Nanobody design against a DUF4446 domain-containing protein from Caldisalinibacter kiritimatiensis

Target sequence: MKNVKNELVNIKEYCKDIDSRLKLSVQKVGIIRYNAFDDMGSDLSFSIALLDENLNGVVISTIFGRNESNTYAKPIIEGKSKYNLSVEELQAIDKAKENGMSSRIATRVS

Starting nanobody: QVQLVESGGGLVQAGDSLRLSCAASGRTSDTYAAGWFRQALGKEREFVAVIILASDFTYYTDSVKGRFTISRDNAKNTVYLQMNSLKPEDTAVYYCARHSPTYYGGYNSESRYAYWGQGTQVTVSS

Predicted structure:
């Protein structure tokens, strides 16, 4: 009895540790691909949101023009950034929220 | 609700410079790119330049590349078009515009722009 009870306590603490670490992993991914300029002919530009359970992470964007491109990354903290976000970056974050399991359980009144 | 007011148009000679200004007011936090378009008499409105406000990425139509520069001043909520080495072919009404908050891409397509100024006339004599 005591040995089984101690093993259950140890297993519960181990599971809590795994759960805490898991919440910090990238698990919410959203991608927007688009044609930035109509003389490009295809959807080469993109914004990608890579977020953990707490909506912390990064948005990575590449804009393709005819003779130029630019890639940049912006930190995301709790779903927001101190840098201005483009409409594509905001949509990528919104898609990332929808692709995560916990974001689909929108409101819970306990 | 964004309101845009252009200024700086006028009559100049070929080779001259002008700077157009577009002052924005209202809810500018929902606007993500600022563009300039122009319409010459008897022609369709055409794309000139855009700045993507989130990245300062700029893009120009070929006929103005190297002569025109789009820029911004965030403290004044103002976007500028510096037009150097003006040609008679640049004669047009110039409109500033802000990209739709609900569409993405198509930064050189006028159908993607939701807010427009009234226009300012630029006339370049030979």
């Amino acid at each position: 009895m005591k040995n089984v009870k101690n093993e259950l306590v140890n297993i519960k603490e181990y599971c809590k540790d795994i759960d805490s670490r898991l919440k910090l992993s990238v698990q919410k991914v959203g991608i927007i691909r688009y044609n930035a300029f109509d003389d490009m002919g295809s959807d080469l530009s993109f914004s990608i949101a890579l977020l953990d359970e707490n909506l912390n992470g990064v948005v990575i964007s590449t804009i393709f023009g005819r003779n130029e491109s630019n890639t940049y990354a912006k930190p995301i903290i709790e779903g927001k950034s101190k840098y201005n976000l483009s409409v594509e970056e905001l949509q990528a974050i919104d898609k990332a929220k929808e692709n995560g399991m916990s974001s689909r359980i929108a409101t819970r009144v306990s | 609700q964004v309101q845009l007011v252009e200024s700086g148009g006028g009559l100049v000679q070929a080779g001259d410079s002008l700077r157009l200004s577009c002052a924005a007011s209202g809810r500018t936090s929902d606007t993500y790119a600022a563009g300039w378009f122009r319409q010459a008499l008897g022609k369709e409105r055409e794309f000139v330049a855009v700045i993507i406000l989130a990245s300062d990425f700029t893009y120009y139509t070929d006929s103005v590349k190297g002569r025109f520069t789009i820029s911004r001043d965030n403290a004044k909520n103002t976007v500028y078009l510096q037009m150097n080495s003006l040609k008679p072919e640049d004669t047009a009404v110039y409109y500033c515009a802000r990209h739709s908050p609900t569409y993405y891409g198509g930064y050189n397509s006028e159908s993607r722009y939701a807010y427009w100024g009234q226009g300012t006339q630029v006339t370049v004599s030979s």

The site comprises the target's N35–D39, G65–E68 and N84–S86 loops, the V87–Q91 helix, and strand residues including I32, Y34, I63, N70, Y72 and K74. In the starting design, CDR3 lies against the N35–D39 loop and the helix, CDR2 reaches across the strands to the surrounding loops, and CDR1 rests by the start of the helix. Residues are numbered sequentially along each chain, not by an antibody scheme.

All structures and binding changes here are computed by modelling each variant, and none is measured. Each step alters the nanobody and is compared with the incumbent, the best design up to that point.

Step 1. G106I replaces a CDR3 glycine whose backbone hydrogen-bonds to the backbone of target N35 and A36. The variant is a better predicted binder and becomes the incumbent. Isoleucine keeps those bonds and adds packing against target N35 and D38. Its side chain, branched at the beta carbon, may also steady the extended backbone that this pairing uses.

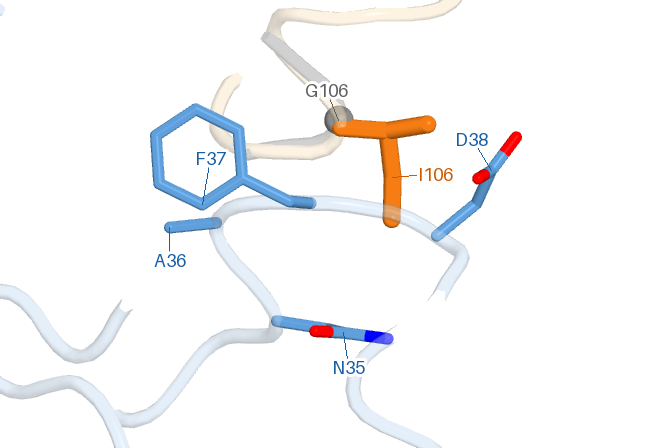
G106I beside target N35, A36, F37 and D38, with the old residue in gray, the new one in orange and the target's residues in blue. The close-ups each come from a single predicted structure, whose polar contacts are dashed; the text goes by what most predictions agree on, which may be fewer bonds.

Step 2. N108H changes a CDR3 asparagine that lies against target F37 and hydrogen-bonds to both the backbone and the side chain of D38. Predicted binding is sharply reduced, and N108 stays. The variant cannot be placed reliably on the target. A bulkier ring probably cannot reproduce the hydrogen-bond geometry of the small amide.

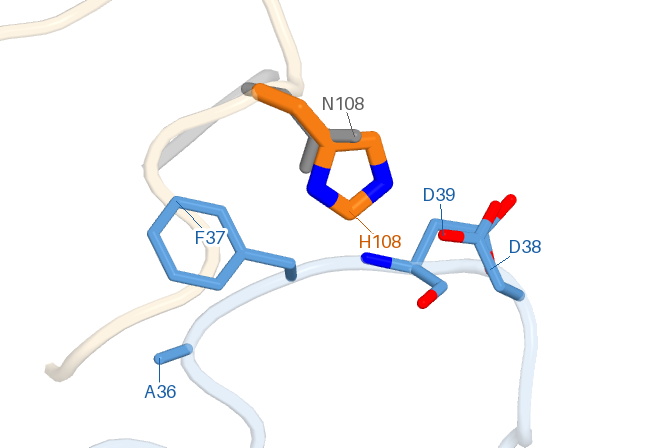
N108H with target A36, F37, D38 and D39.

Step 3. P101M substitutes a CDR3 proline that only grazes target V87. Predicted binding is essentially unchanged, so the incumbent stands. Methionine makes the same marginal contact, while binder A54 picks up target N84. The longer side chain seems to find little to hold.

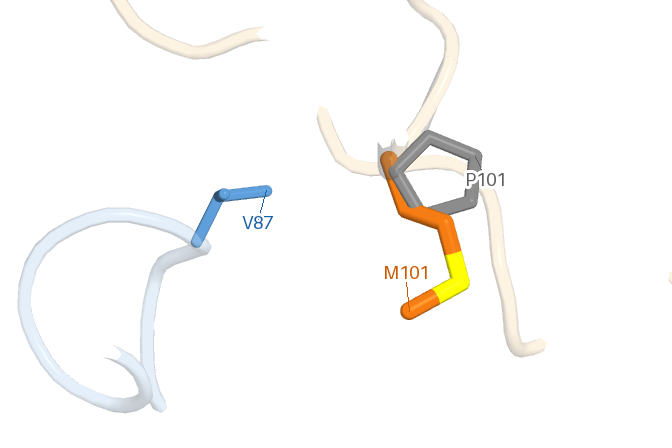
P101M near target V87.

Step 4. Y32Q removes the CDR1 ring that rests on target S86, V87 and L90. The variant is predicted to bind about as well and is not adopted. Glutamine makes no persistent contact, though binder Y59 gains a hydrogen bond to the backbone of target R66. Either the ring contributes little or that bond offsets its loss.

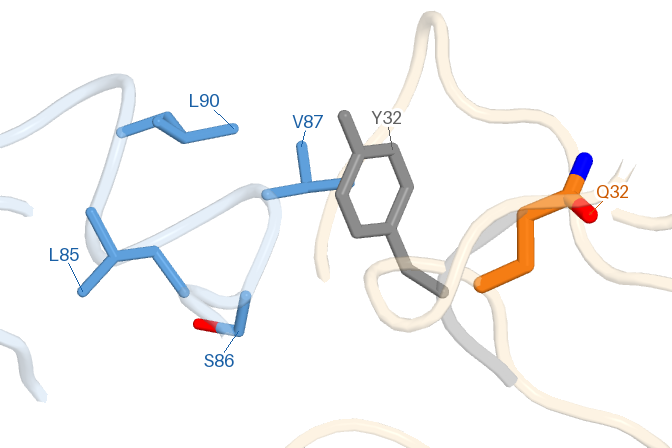
Y32Q with target L85, S86, V87 and L90.

Step 5. S55M lengthens a CDR2 serine that touches target Y72. Predicted binding is improved, and M55 joins I106 in the incumbent. Methionine packs against target I63, Y72 and S86, and its backbone hydrogen-bonds to Y72. A flexible, nonpolar chain probably fills space that serine leaves open. Binder A54 also reaches target N84, but that contact came without benefit in step 3.

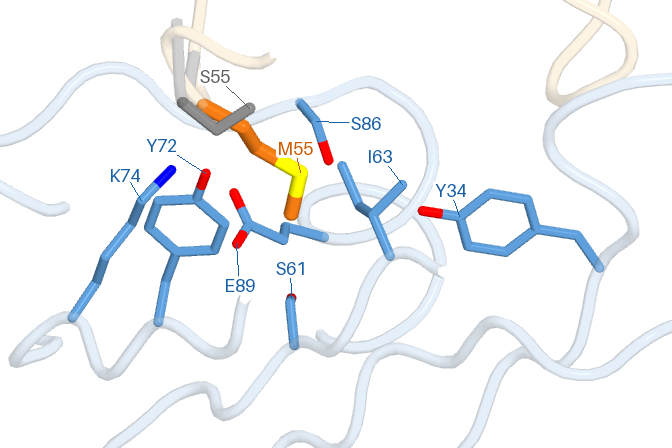
S55M among target Y34, S61, I63, Y72, K74, S86 and E89.

Step 6. I106L exchanges isomers at the residue that pairs with the backbone of target N35 and A36 and packs on N35 and D38. The variant is predicted to bind far worse and is dropped. No dependable binding arrangement emerges. Since leucine is equally large and similarly hydrophobic, shape is the likely issue, particularly the loss of the branch next to the backbone.

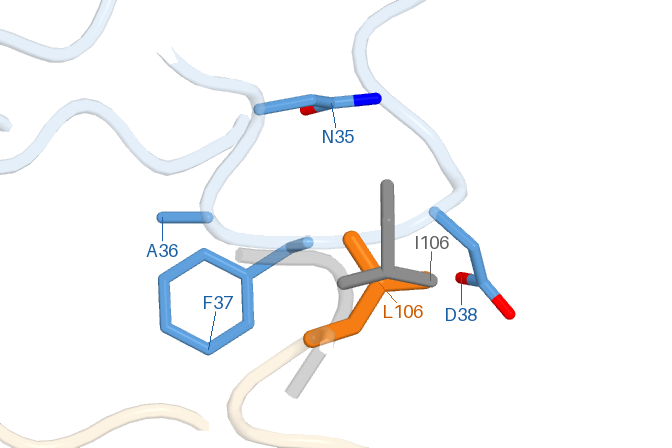
I106L beside target N35, A36, F37 and D38.

Step 7. F57Y and Y59R are made together in CDR2. Binder F57 sits against target F37, I63, E68, S69 and N70, while Y59 covers F37, D39 and G65 and hydrogen-bonds to D39. The result is a much poorer predicted binder, and neither substitution is kept. Its position on the target is uncertain. The added hydroxyl may crowd a snug site, or arginine may fail to replace the ring's packing despite the acidic D39 nearby; the pair does not separate these possibilities.

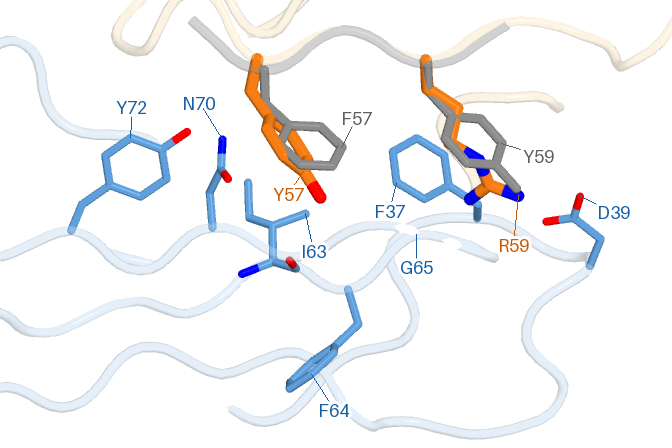
F57Y and Y59R laid onto the incumbent's pose, with target F37, D39, I63, F64, G65, N70 and Y72.

Step 8. V50Y enlarges a CDR2 residue that just brushes target F37. It comes with Y107L, at a CDR3 tyrosine that pairs with the backbone of target A36, packs on A36, F37 and E88, and hydrogen-bonds to E88. Predicted binding is greatly reduced, and the incumbent remains. The model gives no trustworthy complex. Leucine lacks the ring and hydroxyl, and a tyrosine at 50 could crowd target F37, so either substitution may be responsible.

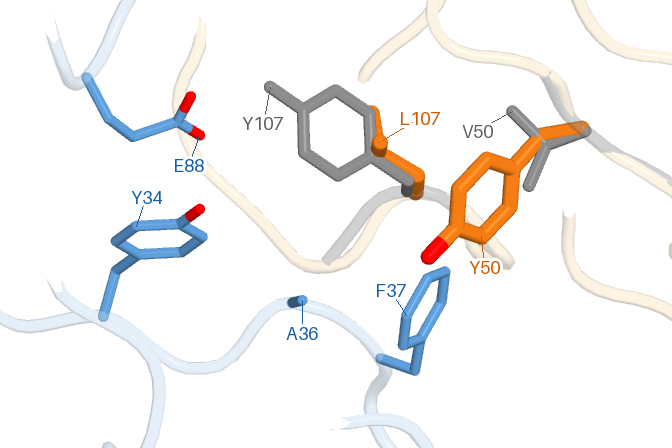
V50Y and Y107L laid onto the incumbent's pose, with target Y34, A36, F37 and E88.

Step 9. Y104T shrinks a CDR3 tyrosine that spreads over target I32, Y34, V87, E88 and Q91. Predicted binding holds about level, and Y104 stays. Threonine touches only E88, which suggests that the ring's broad contact is worth less than it looks.

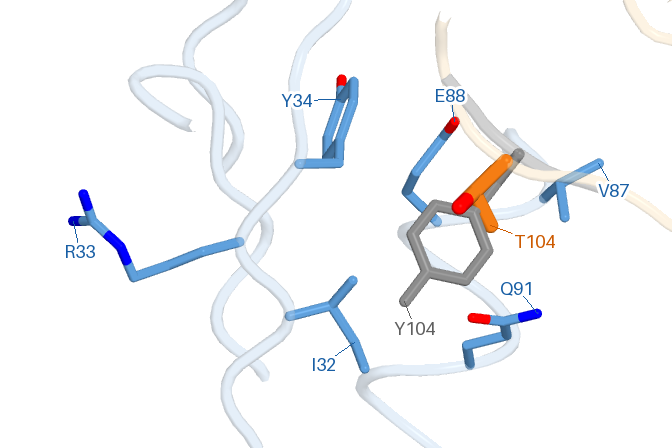
Y104T with target I32, R33, Y34, V87, E88 and Q91.

Step 10. A54M and D56R flank M55 in CDR2. The alanine hydrogen-bonds through its backbone to target K74 and nestles against N84, L85 and S86, whereas the aspartate hardly reaches Y72. This pair is predicted to bind much worse and is set aside. M54 only skims target Y72, K74 and N84, and R56 has no lasting contact. Binder Y59 gains a hydrogen bond to target R66, but M55 loses its bond to Y72, and binder Y32 and Y107 lose packing on L90 and E88, respectively. Bulk at 54 could displace the loop, although the charge reversal at 56 may matter as well.

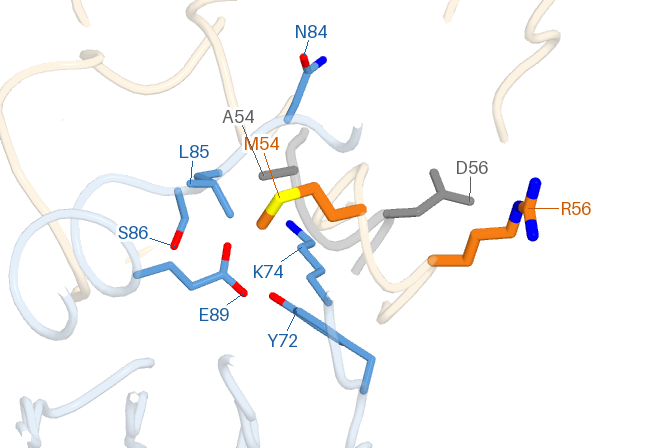
A54M and D56R with target Y72, K74, N84, L85, S86 and E89.

Step 11. I106G restores the starting glycine, now with M55 present, removing the side chain that lies on target N35 and D38. Predicted binding is steeply reduced, so isoleucine stays. A backbone hydrogen bond to target D38 replaces the pairing with N35 and A36, and binder Y104 leaves target I32, Y34 and E88. Binder N108 gains packing on D38 and binder R112 forms a salt bridge with E88, evidently without compensating. Isoleucine appears to keep CDR3 in register, perhaps more critically in this background than at the start.

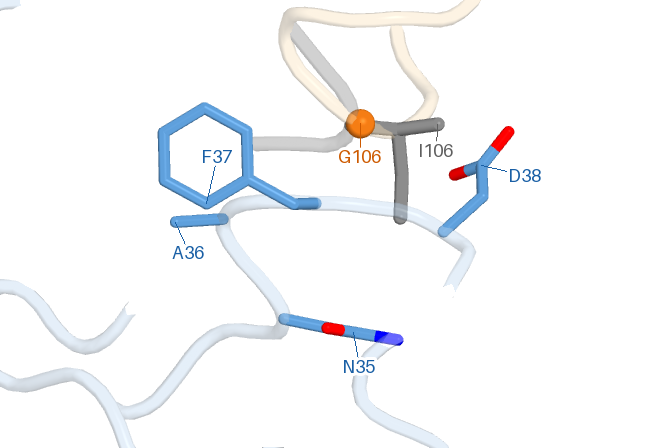
I106G beside target N35, A36, F37 and D38.

Step 12. G105T adds a side chain to the CDR3 glycine whose backbone hydrogen-bonds to target E88. The variant is a far poorer predicted binder and is not carried forward. Threonine has only glancing contact with target Y34, N35, A36 and E88. Binder Y104 also loses target I32 and E88, and I106 loses its packing on N35. The loop probably needs glycine's small size or backbone freedom to sit close.

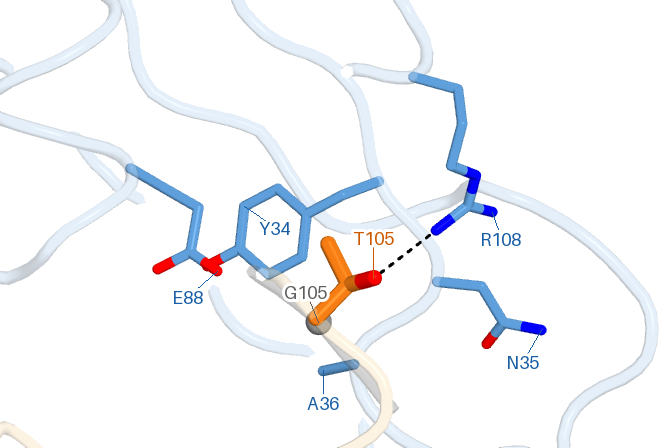
G105T with target Y34, N35, A36, E88 and R108.

Step 13. I106S puts a small polar residue in place of the isoleucine that packs on target N35 and D38 and pairs with the N35–A36 backbone. Predicted binding is heavily reduced, and I106 is retained. Serine hydrogen-bonds to target D38 and the N35 backbone and touches F37, but the backbone pairing is gone. Binder S29 and R112 find target N84 and E88, while binder Y32 leaves V87 and L90 and A54 loses its bond to K74. The whole nanobody seems to shift. Like glycine and leucine, serine lacks the beta branch.

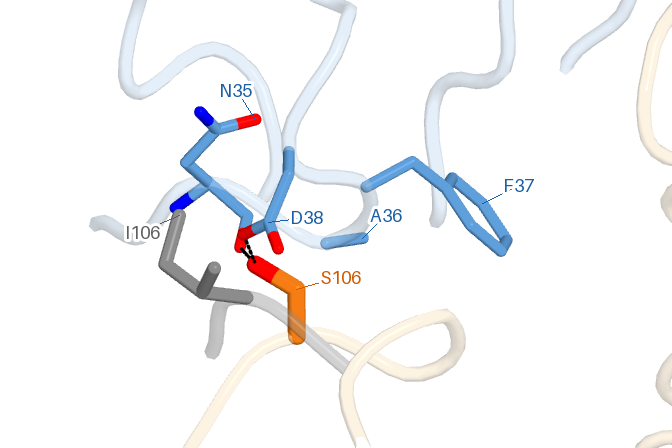
I106S beside target N35, A36, F37 and D38.

Step 14. H99M alters a CDR3 histidine with no consistent target contact. Predicted binding is about the same, and the incumbent stands. Methionine does not engage the target either, as fits a position outside the interface.

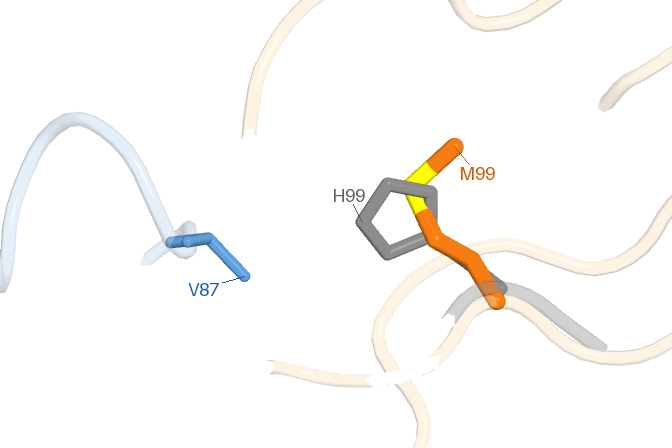
H99M with target V87.

Step 15. D56A trims the aspartate at the fringe of target Y72, while F57L replaces the ring lying on target F37, I63, E68, S69 and N70. Together they are predicted to bind far worse, and both are discarded. A56 makes no stable contact and L57 keeps only I63 and N70. Binder Y59 also loses packing on target D39 and G65, and Y104 on V87. The missing ring is a plausible cause, but D56 is replaced in step 10 too, so a role for it cannot be excluded.

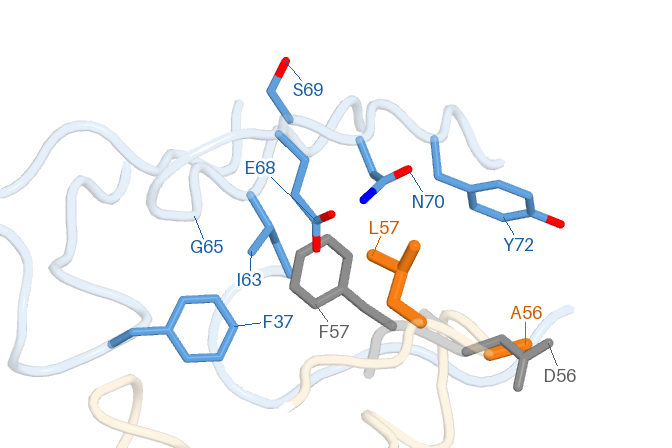
D56A and F57L with target F37, I63, G65, E68, S69, N70 and Y72.

Step 16. P101G and Y104L combine in CDR3, where the proline grazes target V87 and the tyrosine covers I32, Y34, V87, E88 and Q91. The variant is a better predicted binder and takes over as incumbent. G101 remains marginal, and L104 packs only on the helix, at V87, E88 and Q91. Leucine may fit that surface more neatly, or glycine may let the loop relax. Neither is tested alone, and the contacts do not explain the gain.

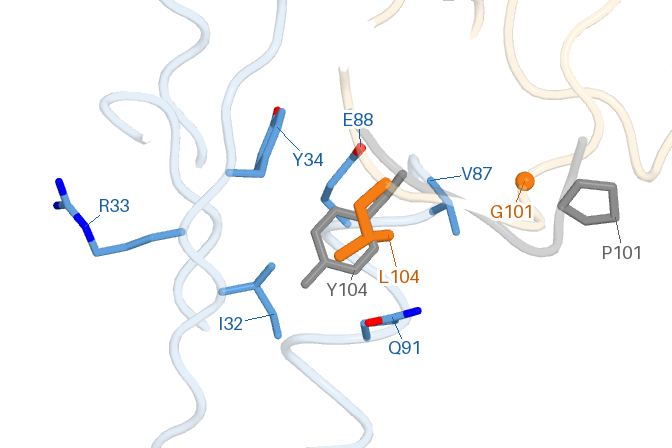
P101G and Y104L with target I32, R33, Y34, V87, E88 and Q91.

The best design overall carries S55M, P101G, Y104L and G106I. It is predicted to bind far better than the start, with a confidently modelled interface that also includes a salt bridge from framework K65 to target E68.

Final nanobody: QVQLVESGGGLVQAGDSLRLSCAASGRTSDTYAAGWFRQALGKEREFVAVIILAMDFTYYTDSVKGRFTISRDNAKNTVYLQMNSLKPEDTAVYYCARHSGTYLGIYNSESRYAYWGQGTQVTVSS

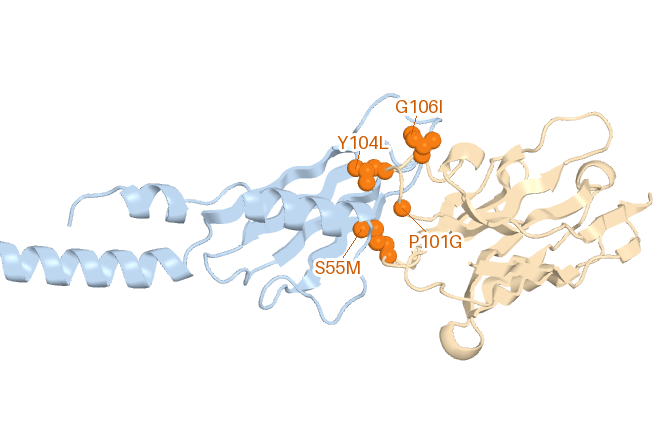
The final complex, with the target in pale blue, the nanobody in pale orange and the side chains that differ from the start as orange spheres.

Against this target, the predictions favor a CDR3 that pairs backbone to backbone with N35 and A36. On the binder, that means glycine at 105, beta-branched isoleucine at 106 and asparagine at 108 to hydrogen-bond with target D38. In CDR2 they favor a long nonpolar side chain at 55, reaching target I63 and Y72. They also support keeping small A54 and the rings of F57, Y59 and Y107 around target F37, though that evidence comes from paired substitutions.

Binder positions 32, 99, 101 and 104 look more tolerant, with G101 and L104 favored as a pair. The predictions argue against threonine at 105, histidine at 108, and leucine, glycine or serine at 106, and against trading the backbone pairing for new polar contacts elsewhere.